The binder covers a patch on a flavodoxin-like domain-containing protein from Eubacteriales, where a helix rich in hydrophobic side chains lies beside loops and positively charged residues.

Target sequence: MRVLIAYASKTGNTEECANKIKGFMKTETVDLINLKKQSRVDLNQYDKVVIGTPLYMGQPARQFKSFLDKNASELMSKEMYLYVCGLARGQEGIDLLQKQVSPKLFDHASFVGQLGGDVHLQKLNPIYKWMMKKILAESKPNLGLMLEEIEKFASEIES

Starting minibinder, 90 residues: HKKDLTEEDREYLRERGEEILEIENPITAVLQLMDLVEDYAYDTTPEAKRETKSFAESAIEILRRNVSPDNEDAKELIEIAEEYIKKLFQ

Folding the sequences together gives this model.
Amino acid sequence: MRVLIAYASKTGNTEECANKIKGFMKTETVDLINLKKQSRVDLNQYDKVVIGTPLYMGQPARQFKSFLDKNASELMSKEMYLYVCGLARGQEGIDLLQKQVSPKLFDHASFVGQLGGDVHLQKLNPIYKWMMKKILAESKPNLGLMLEEIEKFASEIES
Amino acid sequence: HKKDLTEEDREYLRERGEEILEIENPITAVLQLMDLVEDYAYDTTPEAKRETKSFAESAIEILRRNVSPDNEDAKELIEIAEEYIKKLFQ
């Protein structure tokens, strides 16, 4: 079985999740693709496709949306998994992602996970830095990747 | 190797730009606009950069005109975006 993990990452959380998911997987061949560097992917060679994105103001990365839009038909024929990183943990983050994915594709996903995330202000462009500073001034969110959720997500792919 | 804008790029910018300008929340609109144009700031020809810069400046001006005078946060963000556009496409 060959698995693709395709991710878009702004500050590294989603990329780190992709690497950790791969690290927990024992039985399948896993390829990682950074959608900011490679927008075209031949999906024919993969049995399972994992797609990951951060959320900022409820919005996934543009490359995530573009990948889903360009590959929607083919993804419907694959085992598909979604993950999201960000400050909205658990079902809240999953619900936010659901609003940004077509219902048909979202319902097709075998599993959707929220994997946590950190804030790296120094890695954000000025626009996102401004936004994140406003959010942090108003709240004290829990930070960090959730290793138990990442391990669970990897086990769902291999089940 | 630096790339010019293709006709596909121009159509994509036009379509996404129209969607962005219809977004009710001006902060969300600015965020999406800057995400869109940033993809064309690197590994592109000077001509592609000038074309994309012109697109970005036109879109941000429309967003500025539509912001409520009372919305200080949106006005601040638009100023930041205008400066960032200059840096991206210099």

All structures and binding effects here are predicted by computer, not measured at the bench.

Binder helices 2 and 4 meet the target helix carrying I127, Y128, W130 and M131, while acidic binder residues pair with target K10, R62 and K134. Every replacement is in the binder, and each variant is compared with the baseline, the best design so far.

## D39W and E76M

What happens when D39W and E76M exchange two acids for hydrophobic residues? The variant ranks far worse. In the baseline, D39 forms a salt bridge with target R62, and E76 with target K134. Losing those charges may matter, but the variant cannot be placed reliably on the target, so its contacts are unknown.

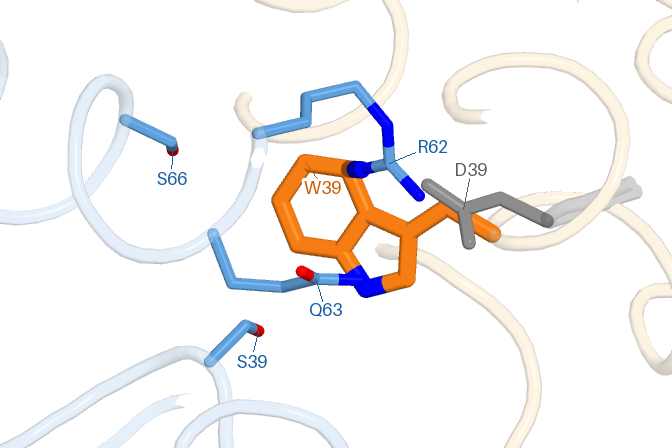
D39W beside target R62, Q63 and S66, with the old side chain gray, the new one orange and target residues blue. In every panel, a dashed line is a polar contact in that particular model; the text counts only contacts that most of the models share.

## I80T and A81M

How does helix 4 take I80T with A81M? The pair underperforms in silico. Binder I80 rests against target P126 and W130, while A81 only grazes target I127. Threonine may offer too little hydrophobic surface, or methionine too much bulk; the new binding arrangement is uncertain.

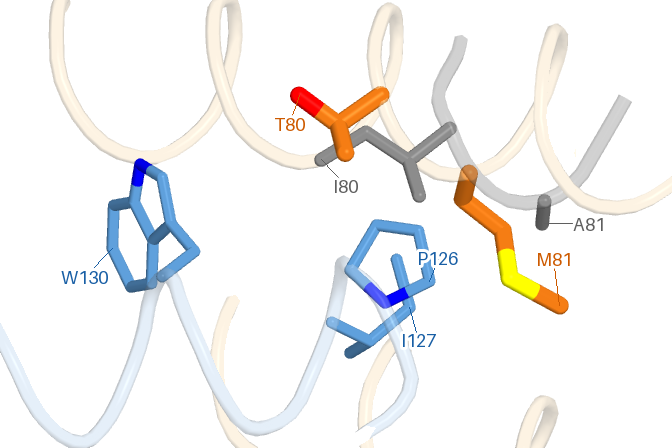
I80T and A81M with target P126, I127 and W130.

## I27R and L36Y

What about I27R and L36Y on helix 2? Together they are predicted to be severely damaging. I27 lies against target W130, and L36 brushes target R62. No dependable complex emerges, though arginine plausibly suits that hydrophobic contact poorly.

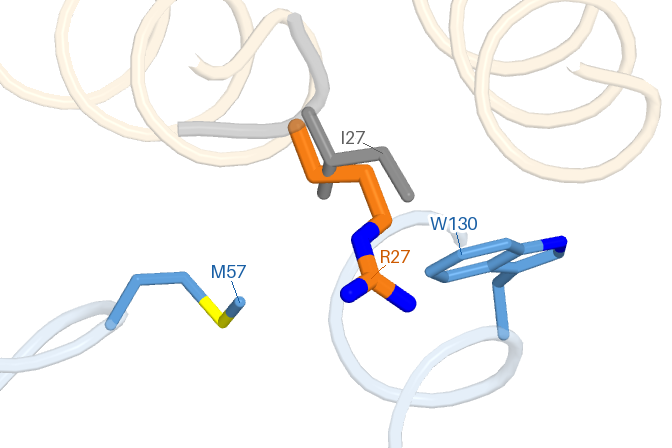
I27R near target M57 and W130.

## E76L and L77Y

How do the neighbouring replacements E76L and L77Y fare? They rank far worse. Both original residues touch target W130, and E76 also hydrogen-bonds to it. Leucine cannot supply that bond, and tyrosine may crowd the site, but the modelled placement is too doubtful to check.

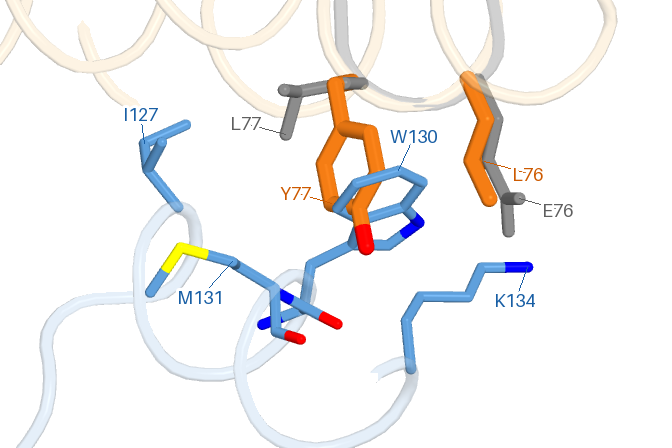
L77Y and E76L, laid onto the earlier design's pose, with target I127, W130, M131 and K134.

## D35E and A81F

What follows from enlarging two side chains with D35E and A81F? The variant underperforms heavily in silico. D35 pairs with target K10 and leans on target Y128. Glutamate keeps the charge, so its extra length or the phenylalanine's bulk may be responsible. There is no trustworthy pose to separate the two.

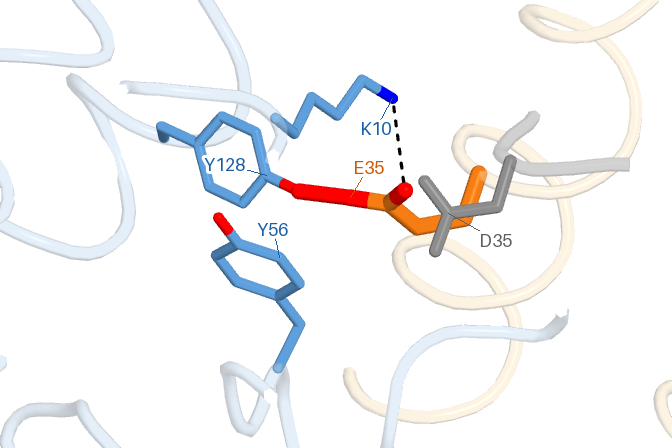
D35E with target K10, Y56 and Y128.

## M34Q and L77F

Where do M34Q and L77F leave the design? It ranks far worse, again without a clear binding geometry. Binder M34 and L77 both contact target I127, which may favor aliphatic neighbours over a polar amide or a rigid ring.

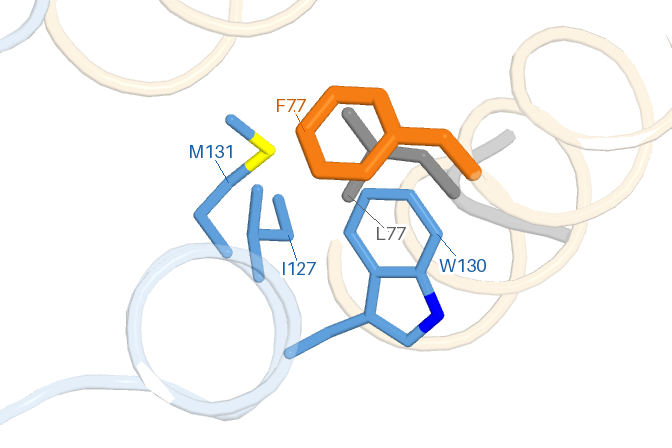
L77F beside target I127, W130 and M131.

## T28I and L31M

What do T28I and L31M do on helix 2? They are predicted to be highly advantageous, and this variant becomes the baseline. Where T28 hardly reached target M57, I28 sits against target M57 and Q59. M31 keeps leucine's partners, target M57, I127, Y128 and M131, and adds Y56. The broader packing seems to outweigh a lost hydrogen bond between binder D39 and target Q63.

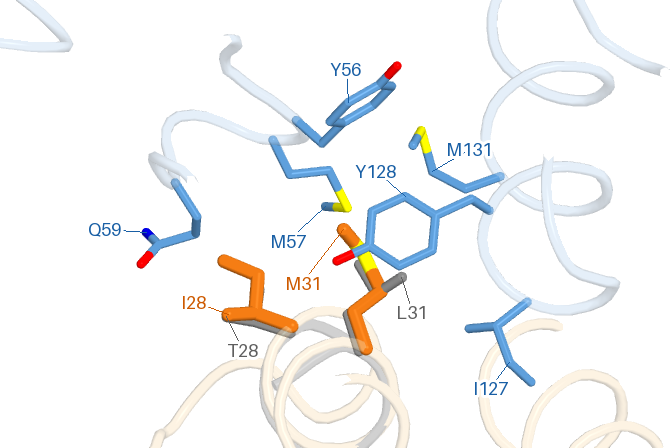
L31M and T28I among target Y56, M57, Q59, I127, Y128 and M131.

## M31L and S54K

Does restoring leucine with M31L, alongside S54K, change anything? The pair is predicted to be tolerated, ranking about level, and the baseline stays. L31 gives up target Y56, and binder position 54 has no steady target contact either way. This suggests that I28 supplies much of the preceding gain, although S54K clouds the comparison.

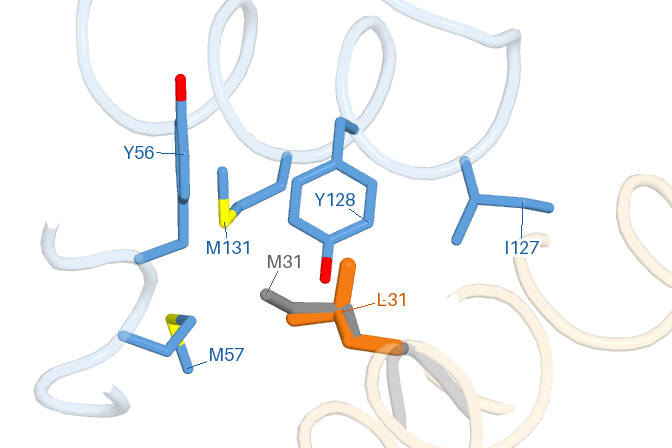
M31L with target Y56, M57, I127, Y128 and M131.

## M31W and L77I

How does the interface respond to M31W with L77I? The variant ranks far worse. W31 hydrogen-bonds to target Y128 and trades target M57 for Q59, while binder Q32 loses its hydrogen bond to Q59. I77 keeps leucine's partners. The large ring may displace useful contacts, though neither replacement is tested alone.

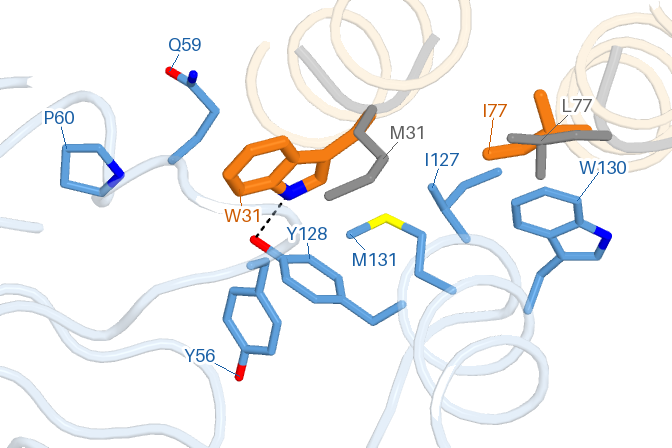
M31W and L77I amid target Y56, Q59, I127, Y128, W130 and M131.

## T44I

Does the loop replacement T44I matter? It is predicted to be severely damaging. Neither side chain makes lasting contact with the target, so the contacts offer no explanation. An effect on the binder's own fold is possible.

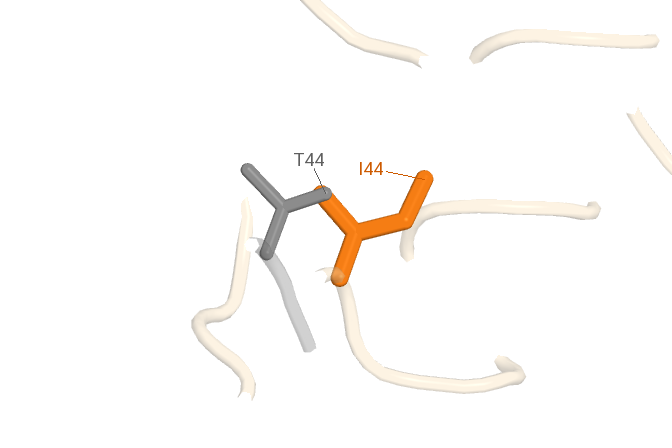
T44I, with no target residue close enough to draw.

## D39W

What does D39W do on its own? It underperforms in silico. Tryptophan spreads across target R62, Q63 and S66 but forfeits the salt bridge to R62. Charge pairing appears to be worth more here than added surface.

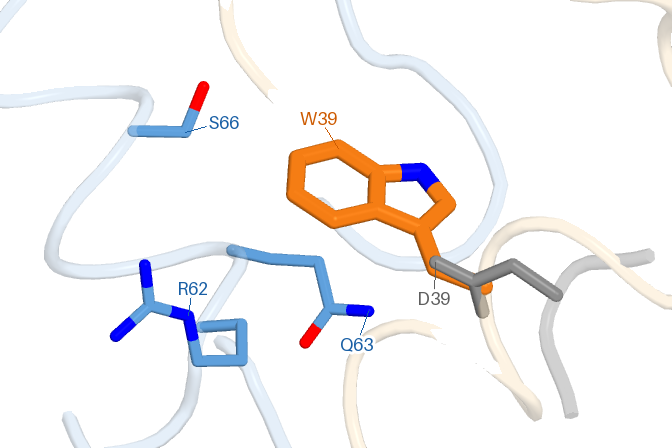
D39W against target R62, Q63 and S66.

## E38W

And tryptophan one position earlier, as E38W? This ranks far worse. E38's hydrogen bond to target N125 gives way to packing against target K10 and Q122. Binder helix 1 gains contacts, but I28 loses target Q59 and M31 loses target Y128, suggesting an unfavorable shift of the whole binder.

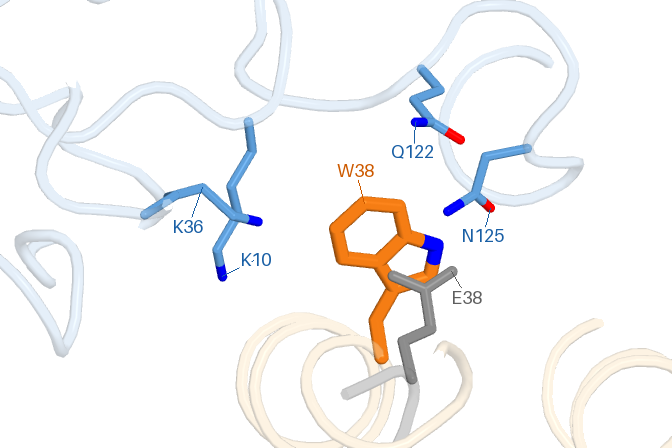
E38W near target K10, Q122 and N125.

## I28F and D73Y

What comes of adding aromatic rings through I28F and D73Y? The result ranks worse. F28 reaches the same partners as isoleucine, while Y73 touches target W130 and K134 without aspartate's salt bridge. Binder I27 also loses target W130, and Q32 its bond to target Q59. Any of these losses could contribute.

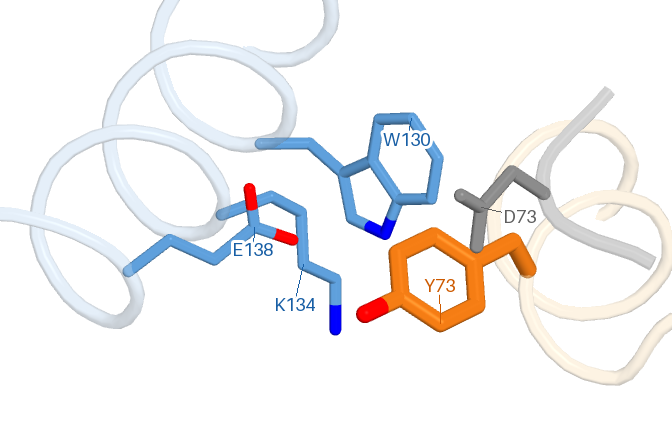
D73Y with target W130, K134 and E138.

## E76Y and I80L

How do E76Y and I80L compare with the baseline? They are predicted to be damaging. Y76 retains none of glutamate's contacts with target W130 and K134, and L80 holds target P126 but lets go of W130. Leaving that tryptophan less covered is a likely cost.

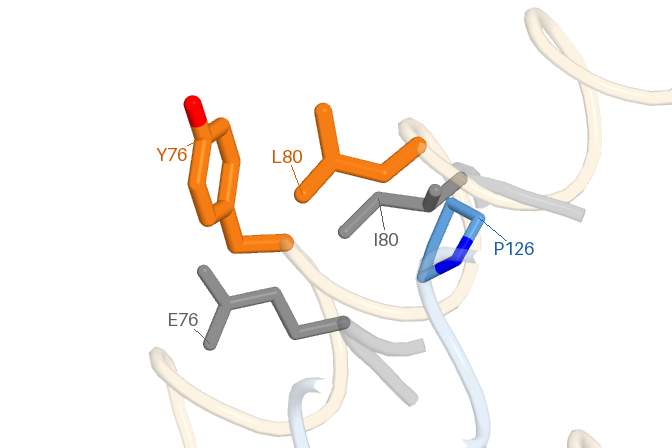
I80L and E76Y near target P126, with the old binder laid onto the new pose.

## K2P and N71D

What is the effect of K2P and N71D, both in loops? The variant outperforms the baseline in silico, and both replacements are carried forward. Neither position steadily touches the target before or after, so the contacts leave this gain unexplained.

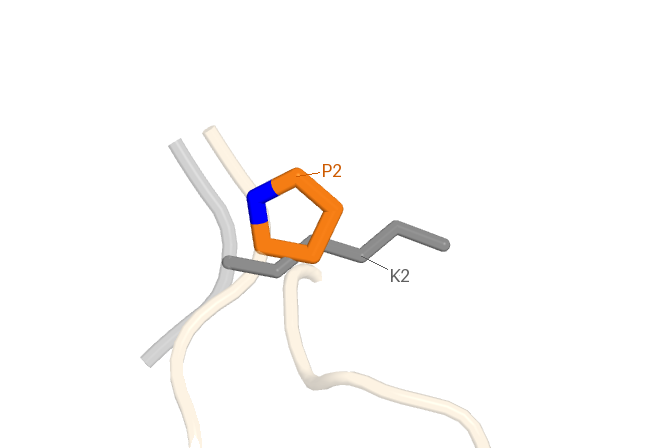
K2P, with no target residue within drawing range.

## R16M

How does R16M on helix 1 fare? It ranks better and joins the baseline. R16 had no stable target contact, and M16 only skims target R62. However, binder D35 leaves target Y128 and gains a salt bridge and a backbone hydrogen bond with R62, while binder E38 settles against target N125. Removing a nearby positive charge may make R62 easier to engage.

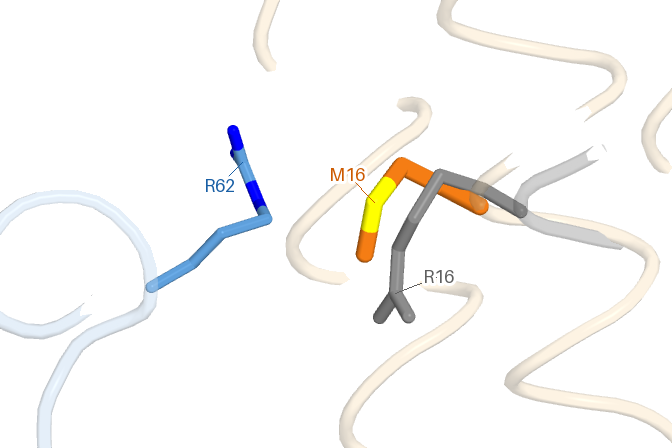
R16M beside target R62.

## M31I and Y84H

What if M31I is combined with Y84H? The pair underperforms by a wide margin in silico. I31 no longer reaches target Y56 or M57, and both H84 and binder E38 lack the earlier packing against target N125. The shorter side chains seem to leave gaps.

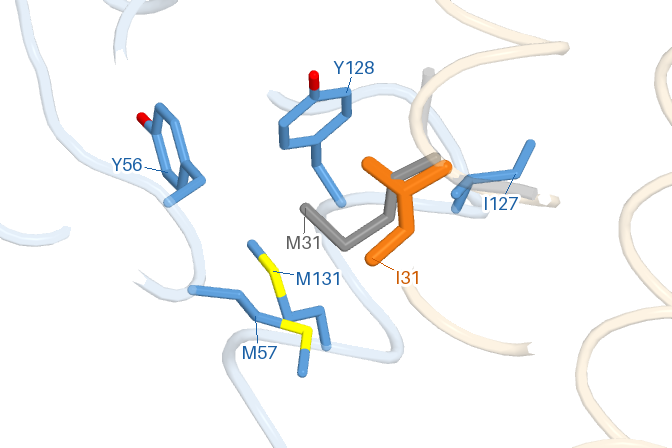
M31I with target Y56, M57, I127, Y128 and M131.

## I28E and M31E

How does the site receive two acids, I28E and M31E? They are predicted to be strongly damaging. Both positions lose target M57, and E31 also loses target Y56, though it hydrogen-bonds to target Y128. Burying charge against this hydrophobic surface probably costs more than that bond returns.

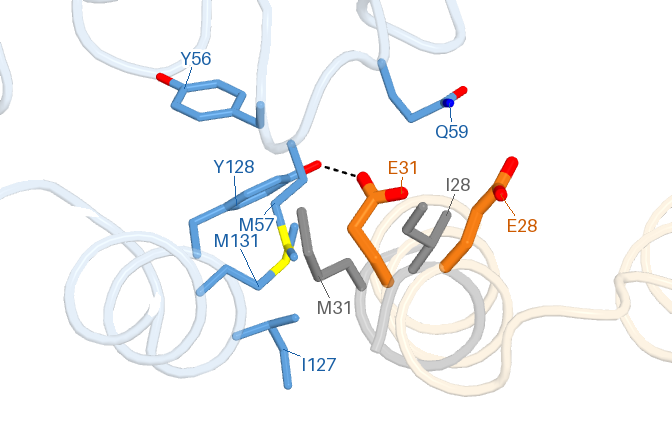
M31E and I28E among target Y56, M57, Q59, I127, Y128 and M131.

## What this target wants

The best design carries K2P, R16M, T28I, L31M and N71D. It ranks far better than the start, and its interface is predicted with confidence.

Final sequence: HPKDLTEEDREYLREMGEEILEIENPIIAVMQLMDLVEDYAYDTTPEAKRETKSFAESAIEILRRNVSPDDEDAKELIEIAEEYIKKLFQ

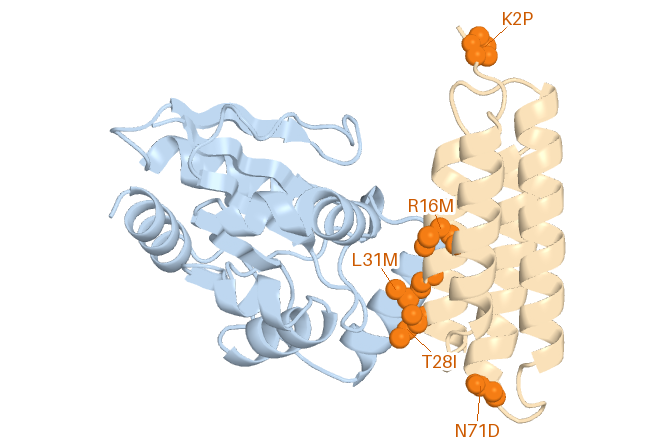
The whole final complex, with the target pale blue, the binder pale orange and side chains that differ from the start as orange spheres.

The predictions favor a hydrophobic centre of moderately sized side chains. Binder I28, with methionine or leucine at 31, covers target M57. Binder I27, M34, L77 and I80 surround target I127 and W130, and Y84 extends the cover to target N125.

Around that centre they favor acids: binder D35 for target K10 and R62, D39 for R62, E38 for N125, and D73 for K134. Binder E76 helps cover target W130, and methionine is preferred to arginine at binder position 16.

The predictions disfavor tryptophan at binder positions 38 and 39. Variants that bring charge or larger rings into the centre also rank worse, though that evidence comes from paired replacements. Binder loops deserve care too: the predictions favor keeping T44 and adopting P2 with D71, although none of them steadily contacts the target.